Researcher: How can a nanobody grip a surface that mixes small polar side chains, charges and scattered hydrophobic groups across strands, loops and a helix? The target is the ATP synthase epsilon chain from Hyphomicrobiales: MAEGIKLEIVSPEKLVLSEDVRSVTVPGAEGYFTVLGDHAPMMSTLRPGFVTIVGLDGRSDHFYVRSGFADVSNAGITILAEAASSLADFDRAGIVAELEKARADLAGIEDHEQRNFVQDVINGLSNLMVEAENLNQSHVH

The starting nanobody, numbered sequentially rather than by an antibody scheme, is: EVQLVESGGGVVQPGGSLRLSCVASRIIGGGIDMAWYRQTPGNQRDWLATIPILGTTVYADSVKGRFTVSRDNAKNTVYLQMNSLRPEDTALYYCRDLRGDYWGQGTLVTVSS

Modelled complex:
């Protein structure tokens, strides 16, 4: 019995990835979740993070996504991402710059709702950086 | 580069259990994307399970429910707990670093009465 599911990762400009995989783990708004075969239909918004796949041969791969949503159906999973890139193309310096700017902006904001919004951005980017470091450090002495 | 050493292999009776370890050296912190394979003489290596850094462990149908993978990132170690072992599980077991594509030397498991 085939155990794979069809995965497509699509950005506004192109189809980033189209292949059959054994599993997909996505950075949902409520946390990471994993889609395997025979998953019930659902949709989830995405937060900044990494989509991780396990292919049919058991190999893994990682893709950064900034935002978007995942559409899970009986036929497979489609990830519609505003921006997506492979781990090799992940712009770590750009994220650090965004994080520094958000922290600087927070110092000048007094409105409660605006402070909460900026703090959520800071928390999300900080978590992303920790995840990226873990992925990168697995191959360093 | 990563170096991998498997251990814990041995001889066990059918229905028994073994726990294999794969220790990764030359990495600093974090986990690794790891997979377990096995090989019998004259055959290609069979994929058994993958434990990615992010996400859930995925198992081959032949071992699902009997084998469990876990990790201890503080020790840079991944484990394969093998239960309800059968004679056909006799093989040389390997771990593999999926991102650097490095293999260990293997540890032998023999299941016989």
């Amino acid at each position: 019995m085939a155990e794979g599911i069809k995965l497509e990762i699509v950005s506004p400009e192109k189809l980033v990835l189209s292949e059959d995989v054994r599993s997909v783990t996505v950075p949902g708004a409520e946390g990471y979740f994993t889609v395997l075969g025979d998953h019930a239909p659902m949709m989830s918004t995405l937060r900044p993070g990494f989509v991780t796949i396990v292919g049919l041969d058991g190999r893994s791969d990682h893709f950064y996504v900034r935002s978007g949503f995942a559409d899970v159906s009986n036929a497979g999973i489609t990830i519609l991402a505003e921006a997506a890139s492979s781990l090799a193309d992940f712009d770590r310096a750009g994220i650090v710059a965004e994080l520094e700017k958000a922290r600087a902006d927070l110092a000048g904001i007094e409105d409660h709702e605006q402070r909460n919004f900026v703090q959520d951005v800071i928390n999300g980017l900080s978590n992303l950086m920790v995840e990226a470091e873990n992925l990168n450090q697995s191959h360093v002495h | 580069e990563v170096q991998l050493v498997e251990s814990g292999g041995g001889v066990v009776q059918p229905g028994g259990s073994l726990r294999l370890s794969c220790v990764a050296s030359r990495i600093i912190g974090g986990g690794i994307d790891m997979a377990w394979y096995r090989q019998t003489p004259g055959n290609q290596r069979d994929w058994l399970a993958t434990i990615p850094i992010l996400g859930t462990t995925v198992y081959a149908d032949s071992v699902k429910g009997r084998f469990t993978v876990s990790r201890d990132n503080a020790k840079n170690t991944v484990y394969l707990q093998m239960n309800s072992l059968r004679p056909e599980d006799t093989a040389l077991y390997y771990c593999r670093d999926l991102r650097g594509d490095y293999w260990g030397q293997g540890t032998l498991v023999t299941v016989s009465s």

Modeller: It must cover hydrophobic groups while finding partners for the polar ones it buries. All structures and binding outcomes here are model predictions, not measurements.

Researcher: The first variant combines D33->P in CDR1 with R96->G and G100->T in CDR3. What happens?

Modeller: D33 hydrogen-bonds to target S60 and H62, R96 sits near the like-charged target R59, and G100 grazes target H139. The predicted effect is strongly negative, with no reliable pose. Proline cannot replace aspartate's hydrogen bonds, which may outweigh any relief from repulsion.

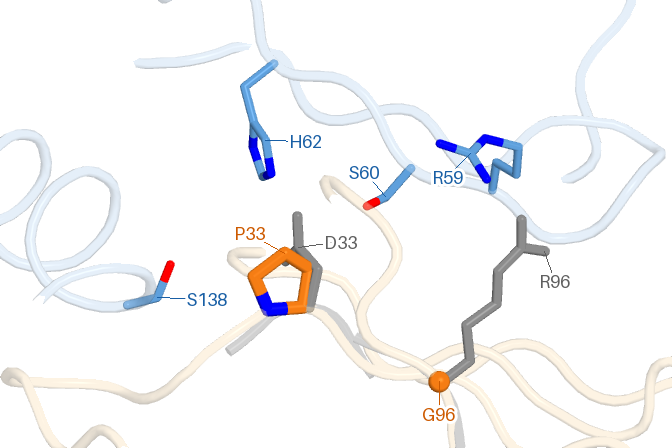
D33->P and R96->G near target R59, S60 and H62, with old side chains gray, new ones orange and target residues blue. The close-ups each come from a single predicted structure, whose polar contacts are dashed; the description keeps to bonds found in a majority of the models.

Researcher: What about I28->S in CDR1 with P52->E in CDR2?

Modeller: I28 only brushes target Q137, and P52 target T52 and V54. The pair is predicted to be highly deleterious, and the model cannot place the binder confidently. Perhaps proline shapes CDR2, or a charge fits poorly beside valine.

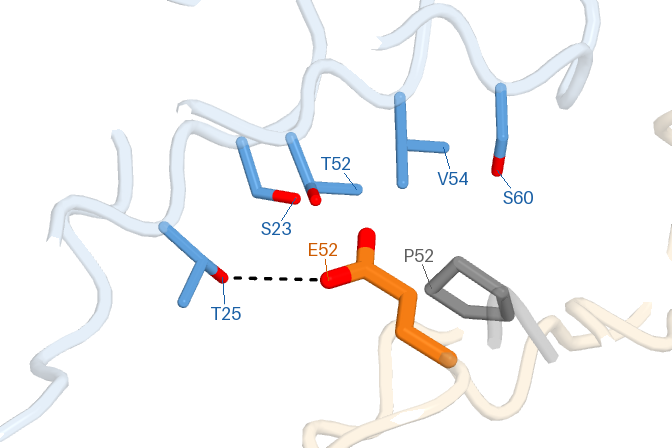
P52->E near target T52 and V54.

Researcher: And L54->G with G55->D, both in CDR2?

Modeller: L54 rests against target Y32, while G55 skims target T25 and T34. This variant is far less likely to bind, by the model, and has no dependable pose. Losing a hydrophobic contact and crowding the glycine site could both contribute.

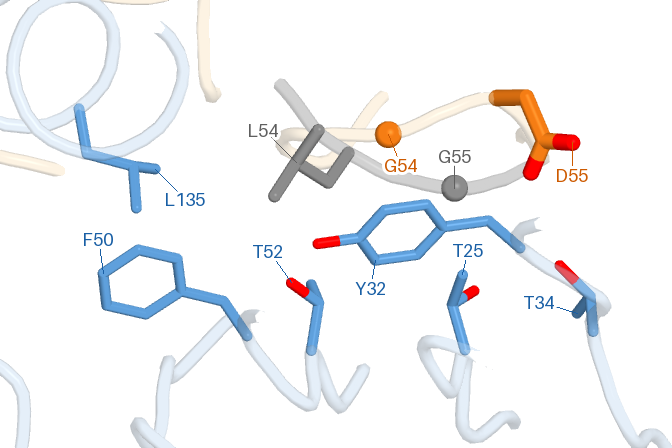
L54->G and G55->D near target T25, Y32 and T34.

Researcher: Suppose the mutations are I28->P, G29->S and L54->F.

Modeller: I28 and L54 have the contacts just described, and G29 has no consistent partner. The predicted effect is positive, making this the best design so far. F54 packs against target Y32 and F50, and its backbone hydrogen-bonds to target T25. P28 and S29 only graze the target helix. The aromatic packing plausibly helps, but the three mutations are not separated.

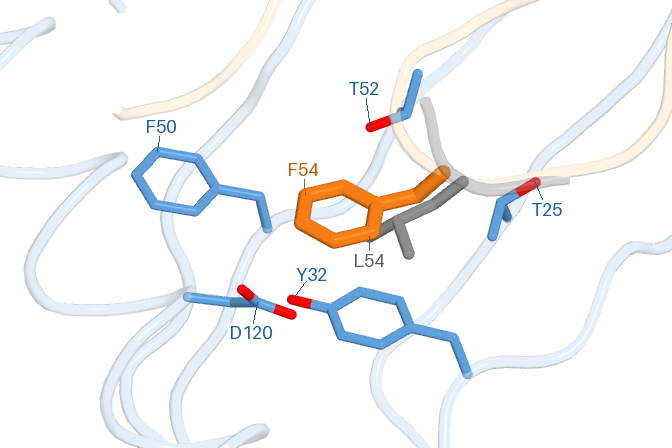
L54->F among target T25, Y32 and F50.

Researcher: From there, what do P28->V and R99->Y do?

Modeller: P28 brushes target N127. R99, in CDR3, lies against target H62 and forms a salt bridge with target E131. The combination is predicted to be strongly deleterious. The binder shifts, and both new residues touch the helix only lightly. Tyrosine's lack of a charge to pair with E131 is a likely cause.

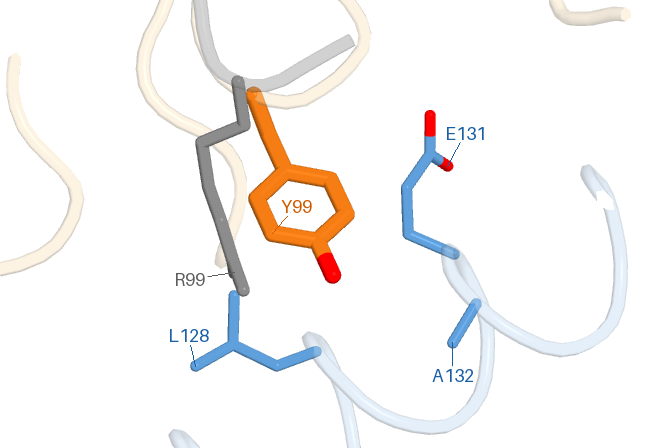
R99->Y near target L128, E131 and A132.

Researcher: How does R99->S fare alongside V58->L in CDR2?

Modeller: R99 has those same partners, and V58 packs against target R22 and V54. Binding becomes much less likely, by the model, and no convincing pose emerges. Serine lacks arginine's reach and charge, though the larger leucine may also fit badly.

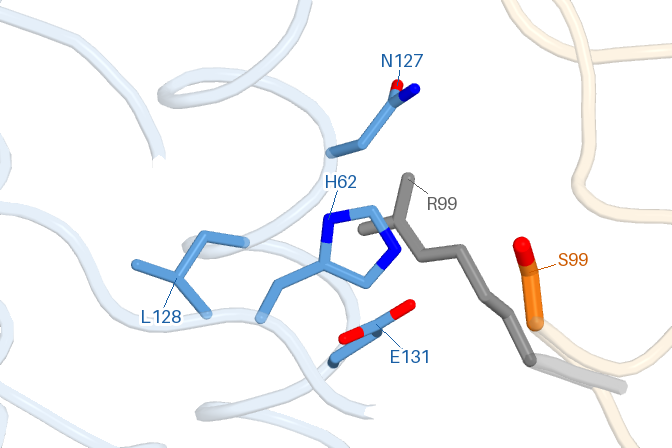
R99->S near target H62 and E131.

Researcher: What follows from F54->I with L98->A in CDR3?

Modeller: F54 packs against target Y32 and F50, and L98 leans on target R59. The pair is predicted to be beneficial and becomes the best design so far. I54 retains the Y32 contact, while A98 makes a backbone-to-backbone hydrogen bond with target S60. Binder Y37 and T56 gain hydrogen bonds to the target's D57 backbone and T34, respectively. A smaller residue at 98 may let CDR3 approach the strand more closely.

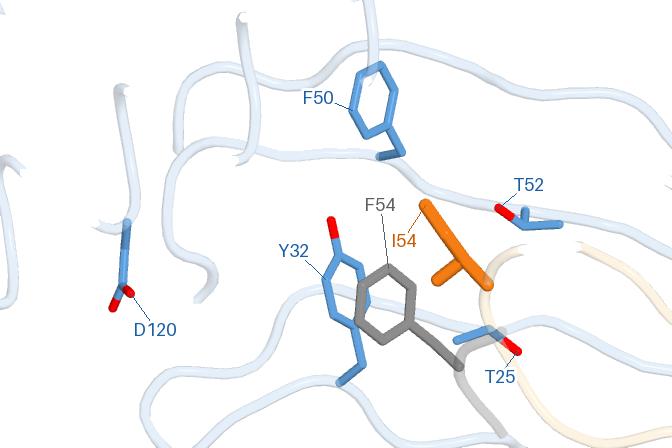
F54->I near target Y32 and F50.

Researcher: Building on that, what about G100->I and D101->L in CDR3?

Modeller: Both old residues engage target R59, G100 through a backbone hydrogen bond and D101 through a salt bridge. The predicted effect is negative. I100 packs against target H139, but L101 scarcely reaches R59. The added hydrophobic contact apparently cannot repay the lost polar ones.

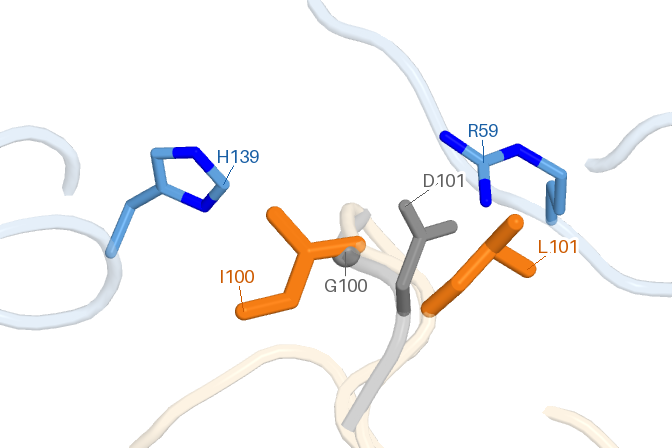
G100->I and D101->L near target R59 and H139.

Researcher: And I32->E in CDR1 with T56->G in CDR2?

Modeller: I32 has no regular partner, while T56 packs against target T34 and hydrogen-bonds to it through backbone and side chain. The change is predicted to be neutral and is not kept. G56 barely reaches T34, but E32 meets target S138 and binder V58 meets target S23. Gains and losses may cancel.

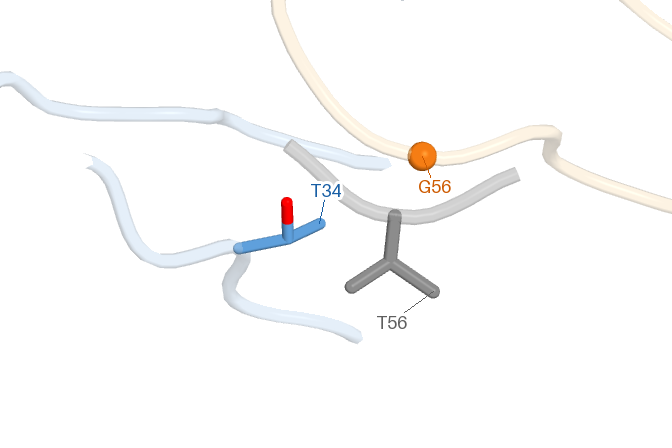
T56->G beside target T34.

Researcher: How about I32->L, G55->L and G100->E?

Modeller: I32 is unpartnered, G55 skims target T25 and T34, and G100 bonds to target R59. The predicted effect is sharply negative. L55 packs against target T25 and T52, but neither L32 nor E100 holds a contact. Losing the R59 bond may matter, as may replacing glycines that allow unusual backbone angles.

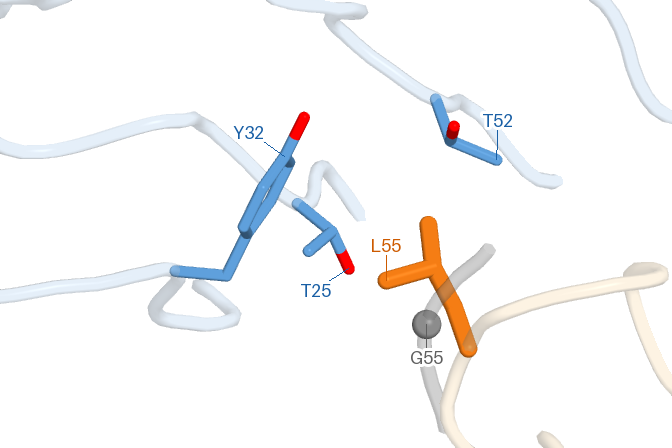
G55->L near target T25, Y32 and T52.

Researcher: What if P28->I is paired with I54->F?

Modeller: P28 now rests on target N134, and I54 on target Y32. This variant is more likely to bind, by the model, and becomes the best design so far. I28 packs against target Q137 and S138, while F54 contacts target F50, E131 and L135. The ring may help by bridging strand and helix. Yet the opposite swap at 54 also belongs to a favored variant, so its value may depend on the accompanying mutations.

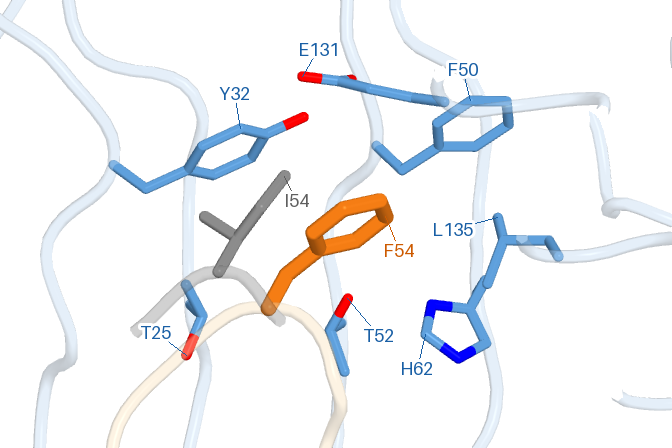
I54->F near target F50, E131 and L135.

Researcher: On that design, what do G100->R and D101->N do?

Modeller: G100 and D101 still hold target R59. The pair is predicted to be deleterious. R100 reaches target H139 and the V140 backbone, but N101 has no lasting contact. As with leucine there, removing the negative charge gives up the salt bridge, a plausible cost.

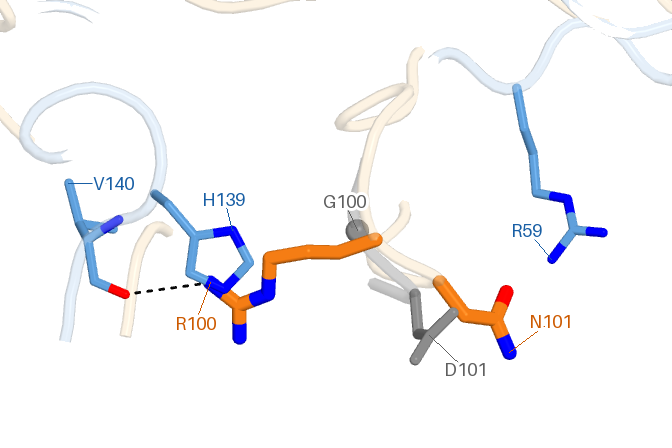
G100->R and D101->N near target R59, H139 and V140.

Researcher: And G55->N with R99->K?

Modeller: G55 touches the target only lightly. R99 now packs against target H62 and H139, and hydrogen-bonds to target S138, the L135 backbone and, through its own backbone, R59. The model makes binding far less likely. The pose shifts, and K99 keeps only the R59 bond. N55 gains a hydrogen bond to target T52, but binder I28 and I32 leave the helix. Charge alone seems insufficient at 99, where arginine's flat group offers several hydrogen-bond donors, though N55 could share the blame.

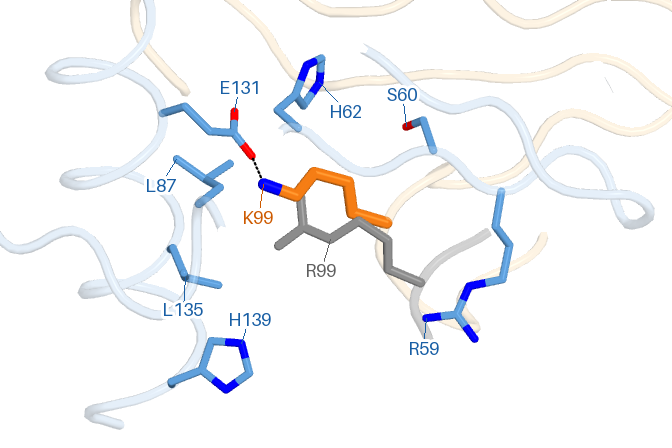
R99->K near target R59, H62, L135 and H139.

Researcher: What about D33->F with I53->L and T56->V in CDR2?

Modeller: D33 hydrogen-bonds to target S60 and H62, I53 packs against target L135, and T56 bonds to target T34. The predicted effect is strongly negative. The binder moves, F33 and L53 both settle against H62, and V56 keeps only packing with T34. Binder I28 and I32 again lose the helix. Trading hydrogen bonds for hydrophobic bulk probably unsettles the fit.

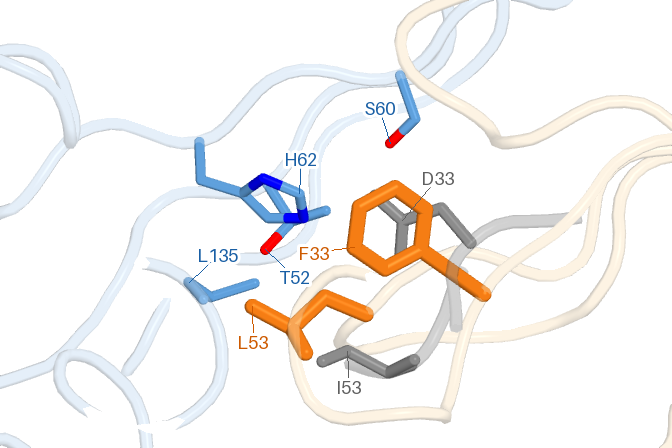
D33->F and I53->L near target S60, H62 and L135.

Researcher: How do G30->N in CDR1, I53->F and G100->Y fare?

Modeller: G30 grazes target N134, I53 lies on target L135, and G100 bonds to target R59. Together they are predicted to be deleterious. N30 still only grazes N134, F53 covers N134 and L135, and Y100 hardly touches R59. Binder contacts from I28 and I32 to target S138, and from R99 to target H139, disappear. The larger side chains may disturb the fit against the helix.

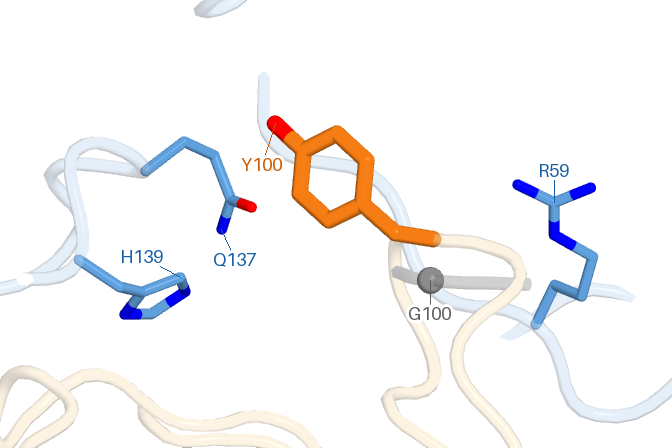
G100->Y near target R59, Q137 and H139.

Researcher: Which design is best overall, and what does this target want?

Modeller: The best carries G29->S, L54->F and L98->A, with I28 restored. It has a confidently modelled interface and is predicted to be far more likely to bind than the start: EVQLVESGGGVVQPGGSLRLSCVASRIISGGIDMAWYRQTPGNQRDWLATIPIFGTTVYADSVKGRFTVSRDNAKNTVYLQMNSLRPEDTALYYCRDARGDYWGQGTLVTVSS

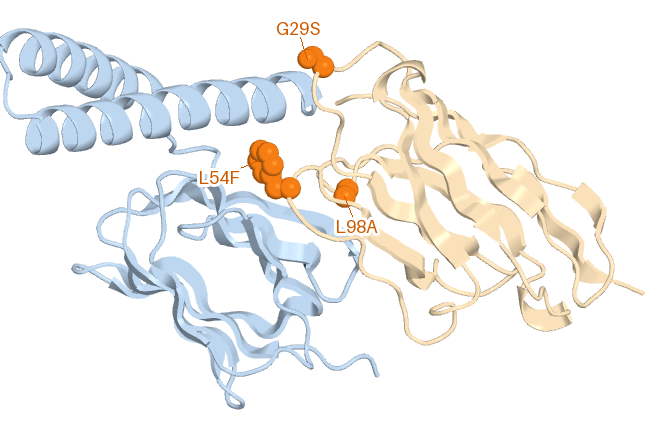
The whole final complex, with the target pale blue, the binder pale orange and side chains that differ from the start as orange spheres.

Modeller: The predictions favor a polar core, with binder D33 bonding to target S60 and H62, and R99 reaching target H62 and the helix end. Small A98 and G100 accompany backbone bonds to target S60 and R59, while acidic D101 pairs with R59.

Around that core they favor hydrophobic packing: binder I28 against target Q137 and S138, I53 against target L135, and F54 between target F50 and L135. Framework W47 covers target R22, D57 and G58. Binder T56 bonds to target T34 but appears more negotiable.

The predictions argue against replacing D33 or R99, neutralizing D101, or adding side chains at G55 and G100, even when new contacts appear. Every variant combines mutations, so each of these preferences remains an inference.